# Reading a nanobody interface on a ribosome hibernation factor

The starting design is a 118-residue nanobody that sits with its framework against a target helix, its CDR3 beside the loop leading into that helix, and its CDR2 against a second helix. The target is ribosome hibernation promoting factor from Phycisphaerales, possibly one domain of the protein. All structures and binding effects here are computed rather than measured, and they may be mistaken.

Target sequence: MQIQVNPGDVDHSDAIETFVEEQVTHALRHHAEQVTRVEVHLRDMNGPKSGKDKRCMIEVRLAGHDPIAVEEDATSLYDAITKAAGKLQRAVQRKIERHEAHKSTP

Starting nanobody: EVQLVESGGGLVQPGGSLRLSCAASGYTGTFDMTGWYRQAPGKGREFVAAIIDDGTTYYADSVKGRFTISRDNSKNTVYLQMNSLRAEDTAVYYCAAVIIGDTITDYWGQGTQVTVSS

This is the structural model for those sequences.
Amino acid sequence: MQIQVNPGDVDHSDAIETFVEEQVTHALRHHAEQVTRVEVHLRDMNGPKSGKDKRCMIEVRLAGHDPIAVEEDATSLYDAITKAAGKLQRAVQRKIERHEAHKSTP
Amino acid sequence: EVQLVESGGGLVQPGGSLRLSCAASGYTGTFDMTGWYRQAPGKGREFVAAIIDDGTTYYADSVKGRFTISRDNSKNTVYLQMNSLRAEDTAVYYCAAVIIGDTITDYWGQGTQVTVSS
């Protein structure tokens, strides 16, 4: 599974990138063999620190399916990443379950 | 000048415990994140645990339930309590702190060796 982190208007940080890789790898652990590429986009929307001014968007390419994209806004970049990863896990699971259901009941 | 100094590493048997400390100096504010990373020989650095400015904590899946990160703001120190240690936890443990402002700046400590061996 190859993960590309694109910081966008957020400067490069090895600490943040390593955290993203852990969160995404965990979120996709049950479908890793079907994941061909993950792109993560981070954005700081220049709001006050107490507002939801950090964004994490994750796009996943799955073998045999259309890509999935999720995003979350939060007050911290770490929270945006964690929430986006959780949303990704649920979206990927749902996509694969719907595909399997269609195969079972054409 | 921001400096992070780790301490508390050492040699321990499987199932044992260690407590790592990361003392920060040269910064009067609150870091956006302070956390622990580790690197075993011949491997890339991996995330272990983090605590952010509002006190929220994050853990790598491999350490959940065994490691606990905490912070003492009065001492500018972050701790990693490591319980139920395994051979796979053997690594150099690095403290990192992140300041998110106009730019993002990472600060890293020198590392402390943790060795889990029977």
């Amino acid at each position: 599974m190859q993960i590309q982190v694109n910081p966008g208007d957020v400067d490069h940080s090895d600490a943040i990138e390593t955290f993203v890789e852990e969160q995404v790898t965990h979120a996709l652990r049950h479908h890793a063999e079907q994941v061909t590429r993950v792109e993560v986009h981070l954005r700081d929307m220049n709001g006050p620190k107490s507002g939801k001014d950090k964004r994490c968007m994750i796009e996943v390419r799955l073998a045999g399916h259309d890509p999935i994209a999720v995003e979350e806004d939060a007050t911290s970049l770490y929270d945006a990443i964690t929430k986006a990863a959780g949303k990704l896990q649920r979206a990927v699971q749902r996509k694969i379950e719907r595909h399997e259901a269609h195969k079972s009941t054409p | 000048e921001v400096q992070l100094v780790e301490s508390g590493g050492g040699l321990v048997q499987p199932g044992g415990s260690l407590r790592l400390s990361c003392a920060a100096s040269g910064y009067t504010g609150t870091f956006d994140m302070t956390g622990w990373y580790r690197q075993a020989p011949g491997k890339g650095r991996e995330f272990v645990a983090a605590i952010i400015d509002d006190g929220t904590t994050y853990y790598a899946d491999s350490v959940k339930g065994r490691f606990t990160i905490s912070r003492d703001n009065s001492k500018n120190t972050v701790y990693l309590q490591m319980n139920s240690l395994r051979a796979e936890d053997t690594a150099v443990y690095y403290c990192a702190a992140v300041i998110i402002g106009d730019t993002i700046t990472d600060y890293w400590g020198q590392g402390t060796q943790v060795t889990v061996s029977s």

Numbering is sequential along each chain, with no antibody scheme. Binder Y37, F47, A60, D61 and W108 line the target helix from D14 to H26. Binder M33, I52 and Y58 gather around target Y78, while binder T103, I104 and D106 meet the stretch from target V10 to I16.

Every replacement is made in the binder, starting from the best design so far, called the working design.

## The two helices and the neighbouring loop

Q: Binder Y58 rests on target F19, Y78 and T82 and hydrogen-bonds to the D79 backbone. Binder V98 grazes target A15 and Y78, and D32 has no lasting contact. What happens to predicted affinity with D32→S/Y58→H/V98→W?

A: It falls sharply, and the variant has no reliable pose. Histidine may cover the target's aromatic patch poorly, or tryptophan may crowd position 98, but the effects cannot be separated.

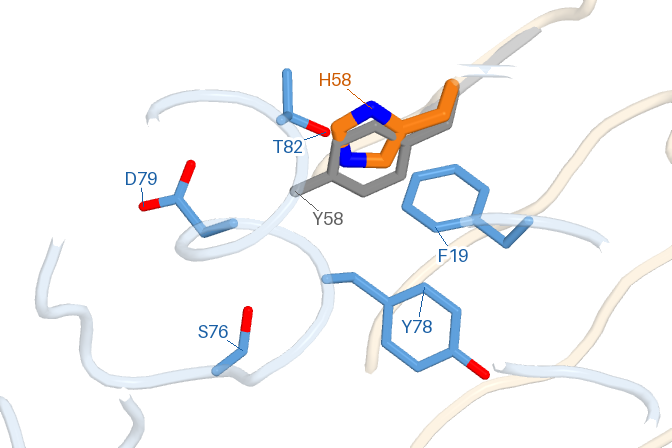
Y58→H laid onto the earlier pose near target F19, Y78, D79 and T82, with the old side chain gray, the new one orange and target residues blue. Each close-up shows one of several predicted models, with close polar atoms joined by dashes; the discussion ignores those that don't recur across predictions.

Q: Binder I104 lies against target V10, D11 and I16, with a backbone hydrogen bond to D11. Binder Y59 only brushes target Q23, as V98 does A15 and Y78. Would Y59→F/V98→L/I104→L improve predicted binding?

A: No, it is a setback. F59 still brushes target Q23 and L98 reaches I16, but L104 touches only V10 and S13. Losing the backbone bond to target D11 may contribute.

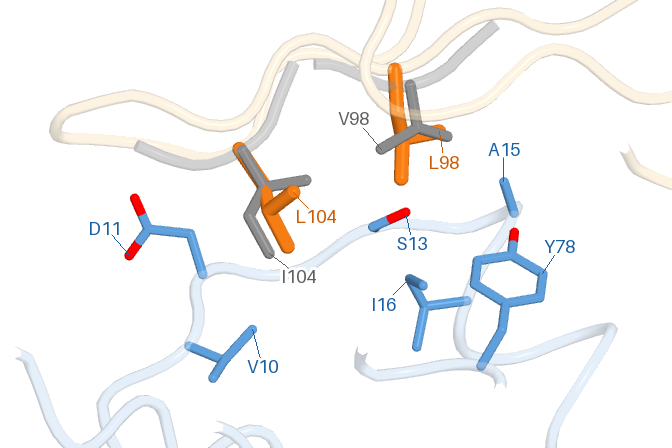
I104→L and V98→L among target V10, D11, S13, A15 and I16.

Q: Binder D106 sits against target S13, hydrogen-bonding to it and to the backbone of D14 and A15. Is D106→N predicted to strengthen or weaken binding?

A: It is predicted to weaken it greatly, leaving no dependable pose. Target D14 and A15 begin a helix, where exposed backbone NH groups welcome a negative charge. Asparagine has nearly the shape of aspartate but is neutral, so the charge probably matters.

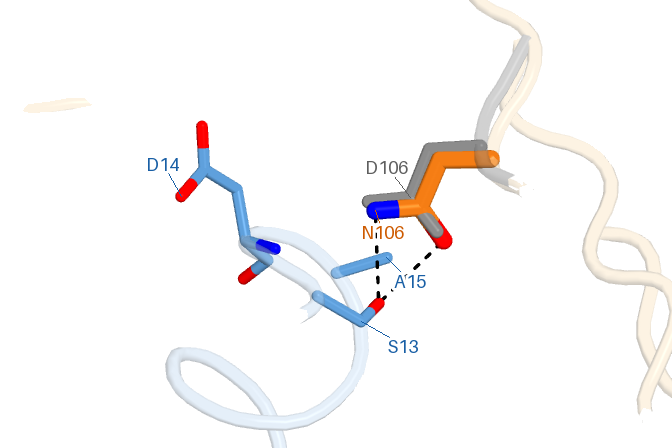
D106→N beside target S13, D14 and A15.

Q: Binder I52 leans on target Y78, Y58 spans F19, Y78 and T82, and D106 caps the target helix. Is I52→L/Y58→L/D106→S expected to bind more tightly or more loosely than the working design?

A: Far more loosely, with no trustworthy pose. Serine is short and uncharged, so losing the cap could be enough, though the two leucines may add to the damage.

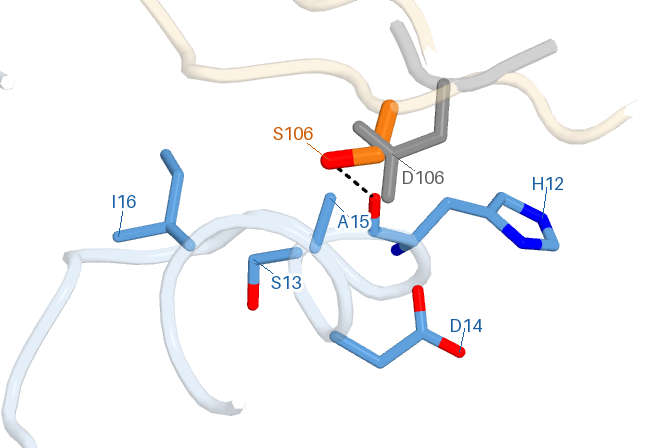
D106→S near target H12, S13, D14 and A15.

Q: Binder D32 has no regular partner, I104 touches target V10, D11 and I16, and D106 bonds to S13, D14 and A15. With D32→R/I104→F/D106→G, would the modelled binder hold on more firmly?

A: No, much less firmly, and its placement is uncertain. Glycine has no side chain to cap the helix, a loss that could mask any effect of the other replacements.

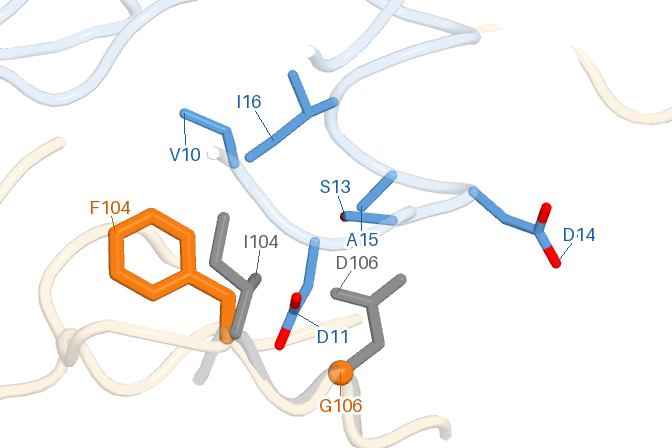
I104→F and D106→G laid onto the earlier pose near target V10, D11, S13 and I16.

Q: Binder I52 touches target Y78, D102 skims target D11, and D53 makes no stable contact. Could I52→S/D53→I/D102→Y cost the binder some of its predicted grip?

A: No, the grip stays about as before. None of the new residues keeps a contact, while binder Y37 gains a hydrogen bond to target Y78. These positions may contribute little, or the new bond may offset a loss.

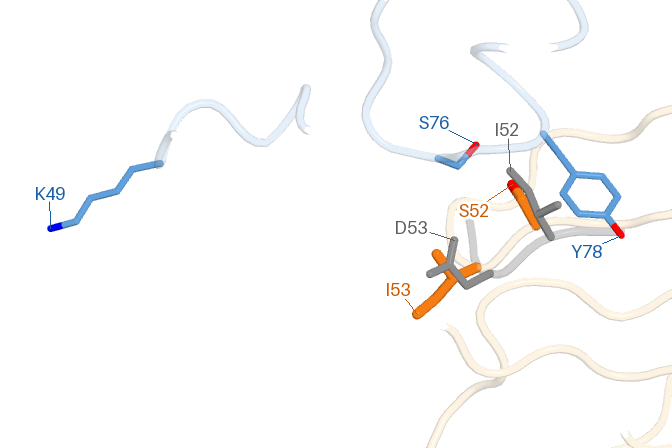
I52→S and D53→I with target K49, S76 and Y78.

Q: Binder D106 hydrogen-bonds to target S13 and the first turn of the helix. What does D106→R do to computed affinity?

A: Affinity drops steeply, and no convincing pose emerges. A long, positive side chain is probably a poor match for backbone NH groups that need an acceptor. The working design is still the starting one.

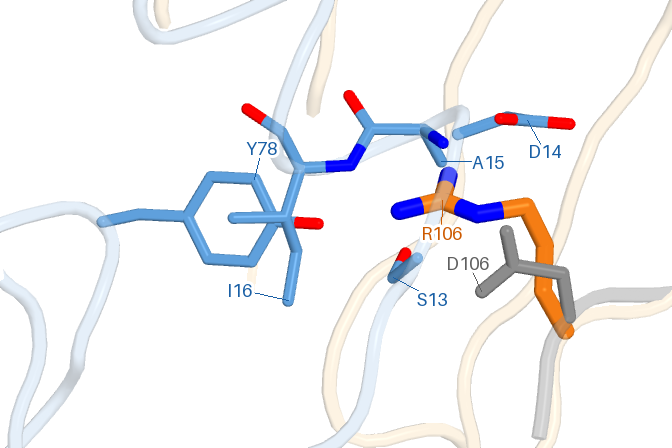
D106→R laid onto the earlier pose near target S13, D14 and A15.

Q: Binder Y58 covers target F19, Y78 and T82 and bonds to the D79 backbone, while D32 has no settled contact. Would swapping in D32→L/Y58→I be a predicted improvement?

A: No, it is a step back. L32 reaches target Y78, but I58 keeps only F19, and binder D61 loses its backbone hydrogen bond to target E22. The thinner contact here may be responsible, though neither replacement is tested alone.

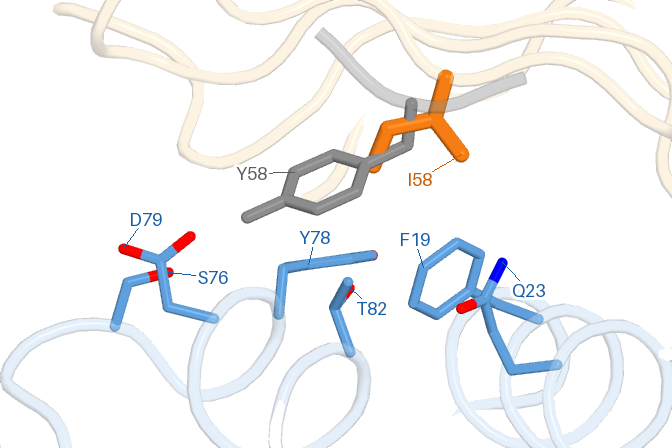
Y58→I near target F19, Y78, D79 and T82.

## CDR3 and the surface around target I16

Q: Binder I104 contacts target V10, D11 and I16 and forms a backbone bond to D11. Is I104→W predicted to strengthen or weaken binding?

A: It is predicted to strengthen it, and the variant becomes the working design. W104 gives up the backbone bond but keeps those three neighbours and adds target S13, L42 and L77. Binder V98 now settles on target I16, and I100 on I16 and L77. The broad indole ring probably fills a hydrophobic hollow that isoleucine only partly covers.

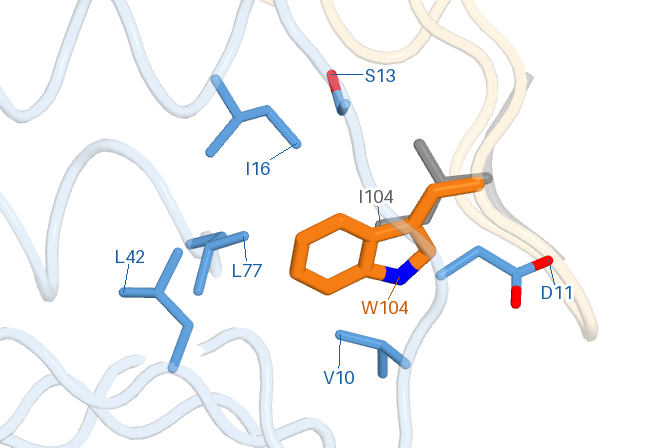
I104→W among target V10, D11, I16, L42 and L77.

Q: Binder V98 now rests on target I16, and I100 on I16 and L77. Is V98→Q/I100→L expected to bind more tightly or more loosely?

A: More tightly, so both replacements are carried forward. Q98 hydrogen-bonds to target S13 and Y78 and lies against A15 and I16, while L100 only skims I16. Binder Y58 loses target T82, T103 loses D11, and W104 loses L42. Glutamine's amide may outweigh those losses by pairing with the target's hydroxyl groups, but its effect is not isolated.

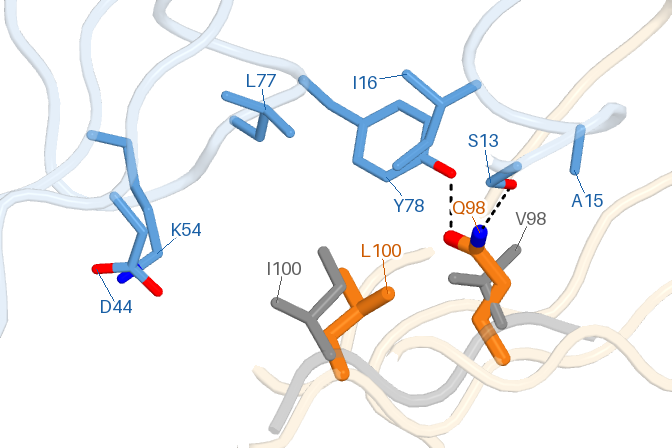
V98→Q and I100→L near target S13, A15, I16, L77 and Y78.

## The rim around target Y78

Q: Binder M33 touches target Y78, and L100 grazes I16. Binder Y58 lies on target F19, Y78 and D79, still bonded to the D79 backbone. Had the design carried M33→T/Y58→I/L100→Q, would its predicted hold be firmer?

A: Yes, firmer, and this becomes the working design. T33 keeps target Y78, I58 touches F19 and Y78, and Q100 has no persistent contact. Binder Y37 gains a hydrogen bond to target Y78, T103 gains one to D44, and I52 reaches S76. Meanwhile, binder Q98 lets go of target I16 and its bond to S13, and W104 leaves V10.

The gain may come from the interface resettling as a whole. Y58→I also appears in an earlier, weaker design, so its value may depend on the replacements around it.

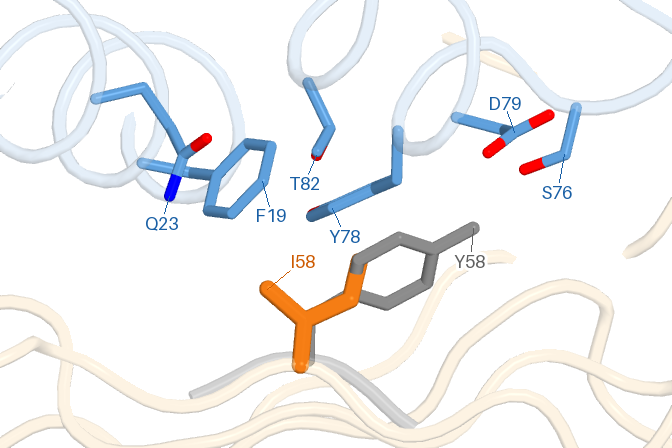
Y58→I alongside target F19, Q23, Y78, D79 and T82.

Q: Binder D53 has no consistent contact with the target. Could D53→E loosen the modelled grip?

A: No, it stays much the same. E53 also finds no partner, although binder I52 picks up target D79. Lengthening an acid that lies outside the interface probably changes little.

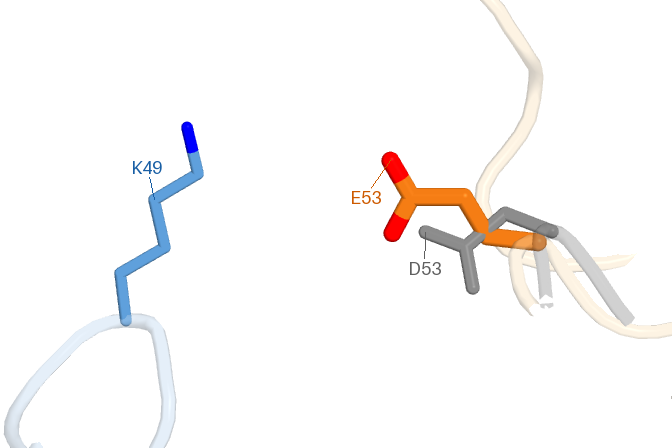
D53→E shown with target K49.

Q: Binder I52 sits on target S76 and Y78, next to the unengaged D53. What happens to predicted affinity with I52→L/D53→E?

A: It holds steady, and the working design is kept. L52 retains target Y78 but not S76, and E53 remains free. The contact with S76 seems dispensable.

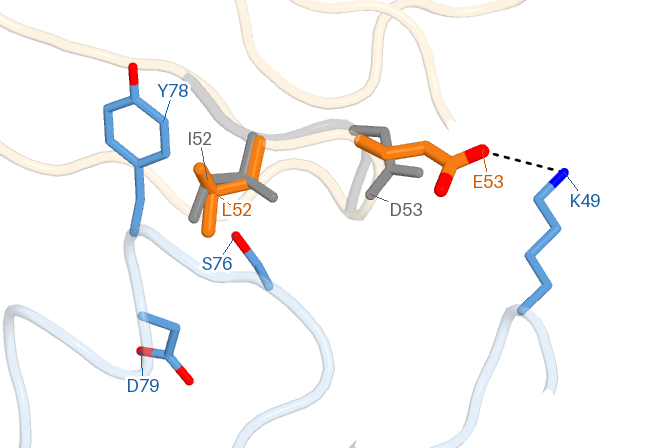
I52→L and D53→E near target K49, S76, Y78 and D79.

## Along the CDR3 and CDR2 contacts

Q: Binder T103 hydrogen-bonds to target D44, W104 nestles among D11, H12, I16, L42 and L77, and D106 caps the helix. Would T103→Y/W104→H/D106→H improve computed binding?

A: No, it is a severe setback, with no reliable pose. Histidine offers less hydrophobic surface at 104 and no negative charge at 106, and either could explain the result.

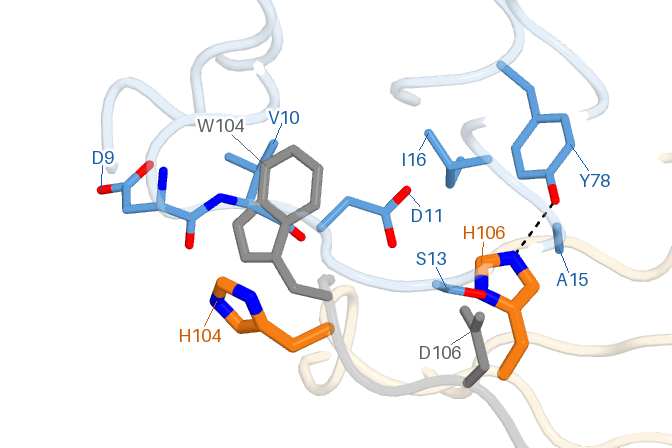
W104→H and D106→H near target V10, D11, S13, A15 and I16.

Q: Binder I52 contacts target S76 and Y78, while A96 lightly touches A15. Is I52→T/A96→K predicted to strengthen or weaken binding?

A: It is predicted to weaken it severely, and the pose is unresolved. Position 52 accepts serine and leucine in other designs, so suspicion falls on K96. A long, charged side chain may not fit beside target A15, though it is not tested alone.

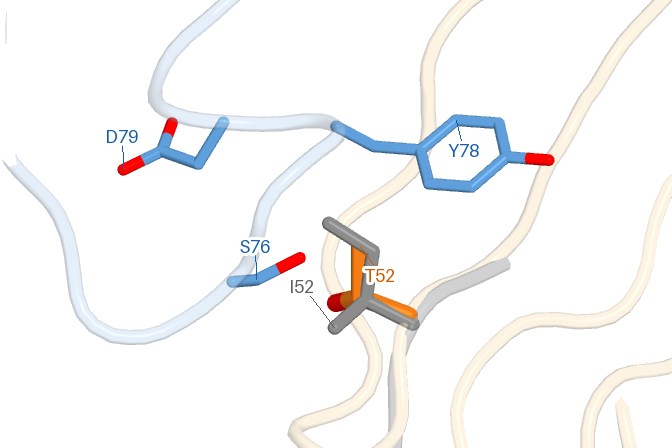
I52→T laid onto the earlier pose near target S76, Y78 and D79.

Q: Binder T103 pairs with target D44, W104 covers the hollow by I16, and D106 bonds to the start of the helix. Is T103→Y/W104→Y/D106→N expected to bind more tightly or more loosely?

A: Much more loosely, without a credible pose. D106→N is very damaging by itself in the starting design, so this says little about either tyrosine.

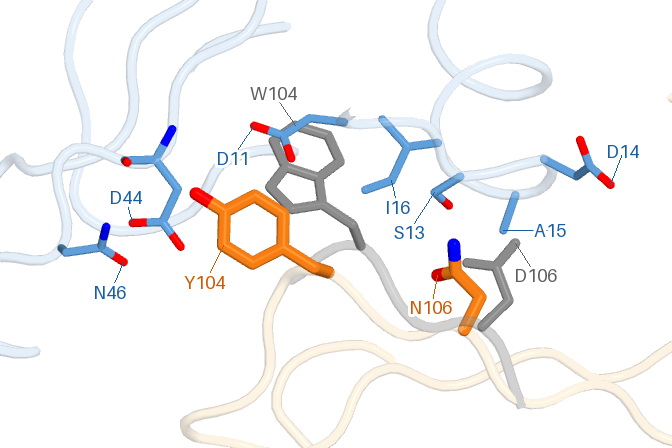
W104→Y and D106→N laid onto the earlier pose near target D11, S13, D14 and I16.

Q: Binder I58 lies on target F19 and Y78, and W104 on D11, H12, I16, L42 and L77. With I58→S/W104→H, would the predicted hold be firmer?

A: No, far less firm, and no pose is dependable even though D106 is intact. Both replacements put smaller, more polar groups against hydrophobic surfaces, which suggests that the cap alone is not enough.

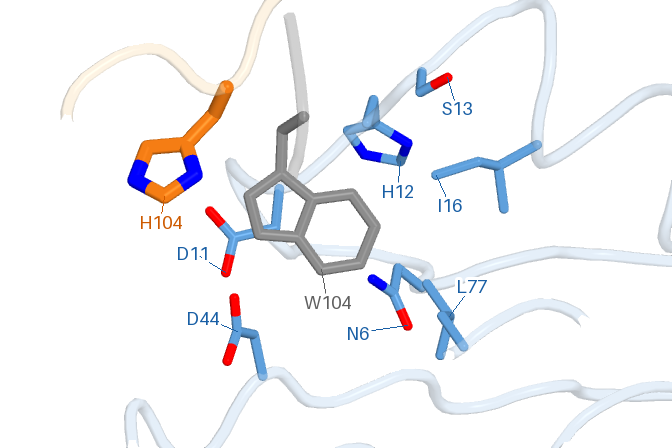
W104→H laid onto the earlier pose near target D11, H12, I16 and L77.

## What this target wants

The best design carries M33→T/Y58→I/V98→Q/I100→Q/I104→W. It is predicted to bind far better than the start, and its modelled interface is confident.

Final nanobody: EVQLVESGGGLVQPGGSLRLSCAASGYTGTFDTTGWYRQAPGKGREFVAAIIDDGTTIYADSVKGRFTISRDNSKNTVYLQMNSLRAEDTAVYYCAAQIQGDTWTDYWGQGTQVTVSS

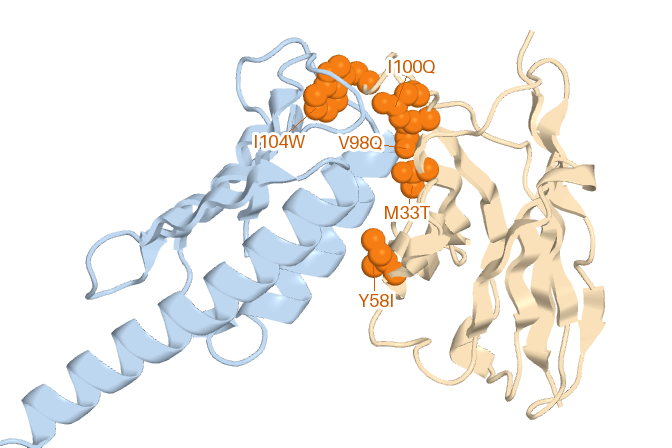
The whole final complex, with the target pale blue, the binder pale orange and side chains that differ from the start as orange spheres.

The predictions favor aspartate at binder 106, capping the helix at target S13, D14 and A15. They favor tryptophan at binder 104, against target I16, L42 and L77, the only gain traced to a single replacement.

Around target Y78, they favor hydrogen bonds from binder Q98 and Y37, with T33 alongside and a hydrophobic residue at 58 that also covers target F19. Binder T103 adds a bond to target D44. Binder F47, A60, D61 and W108 line the first helix, but are never varied. Binder positions 52 and 53 appear more forgiving.

The predictions argue most clearly against removing the negative charge at binder 106. Less certainly, because these replacements come in combinations, they discourage small polar residues at 58, histidine at 104 and lysine at 96.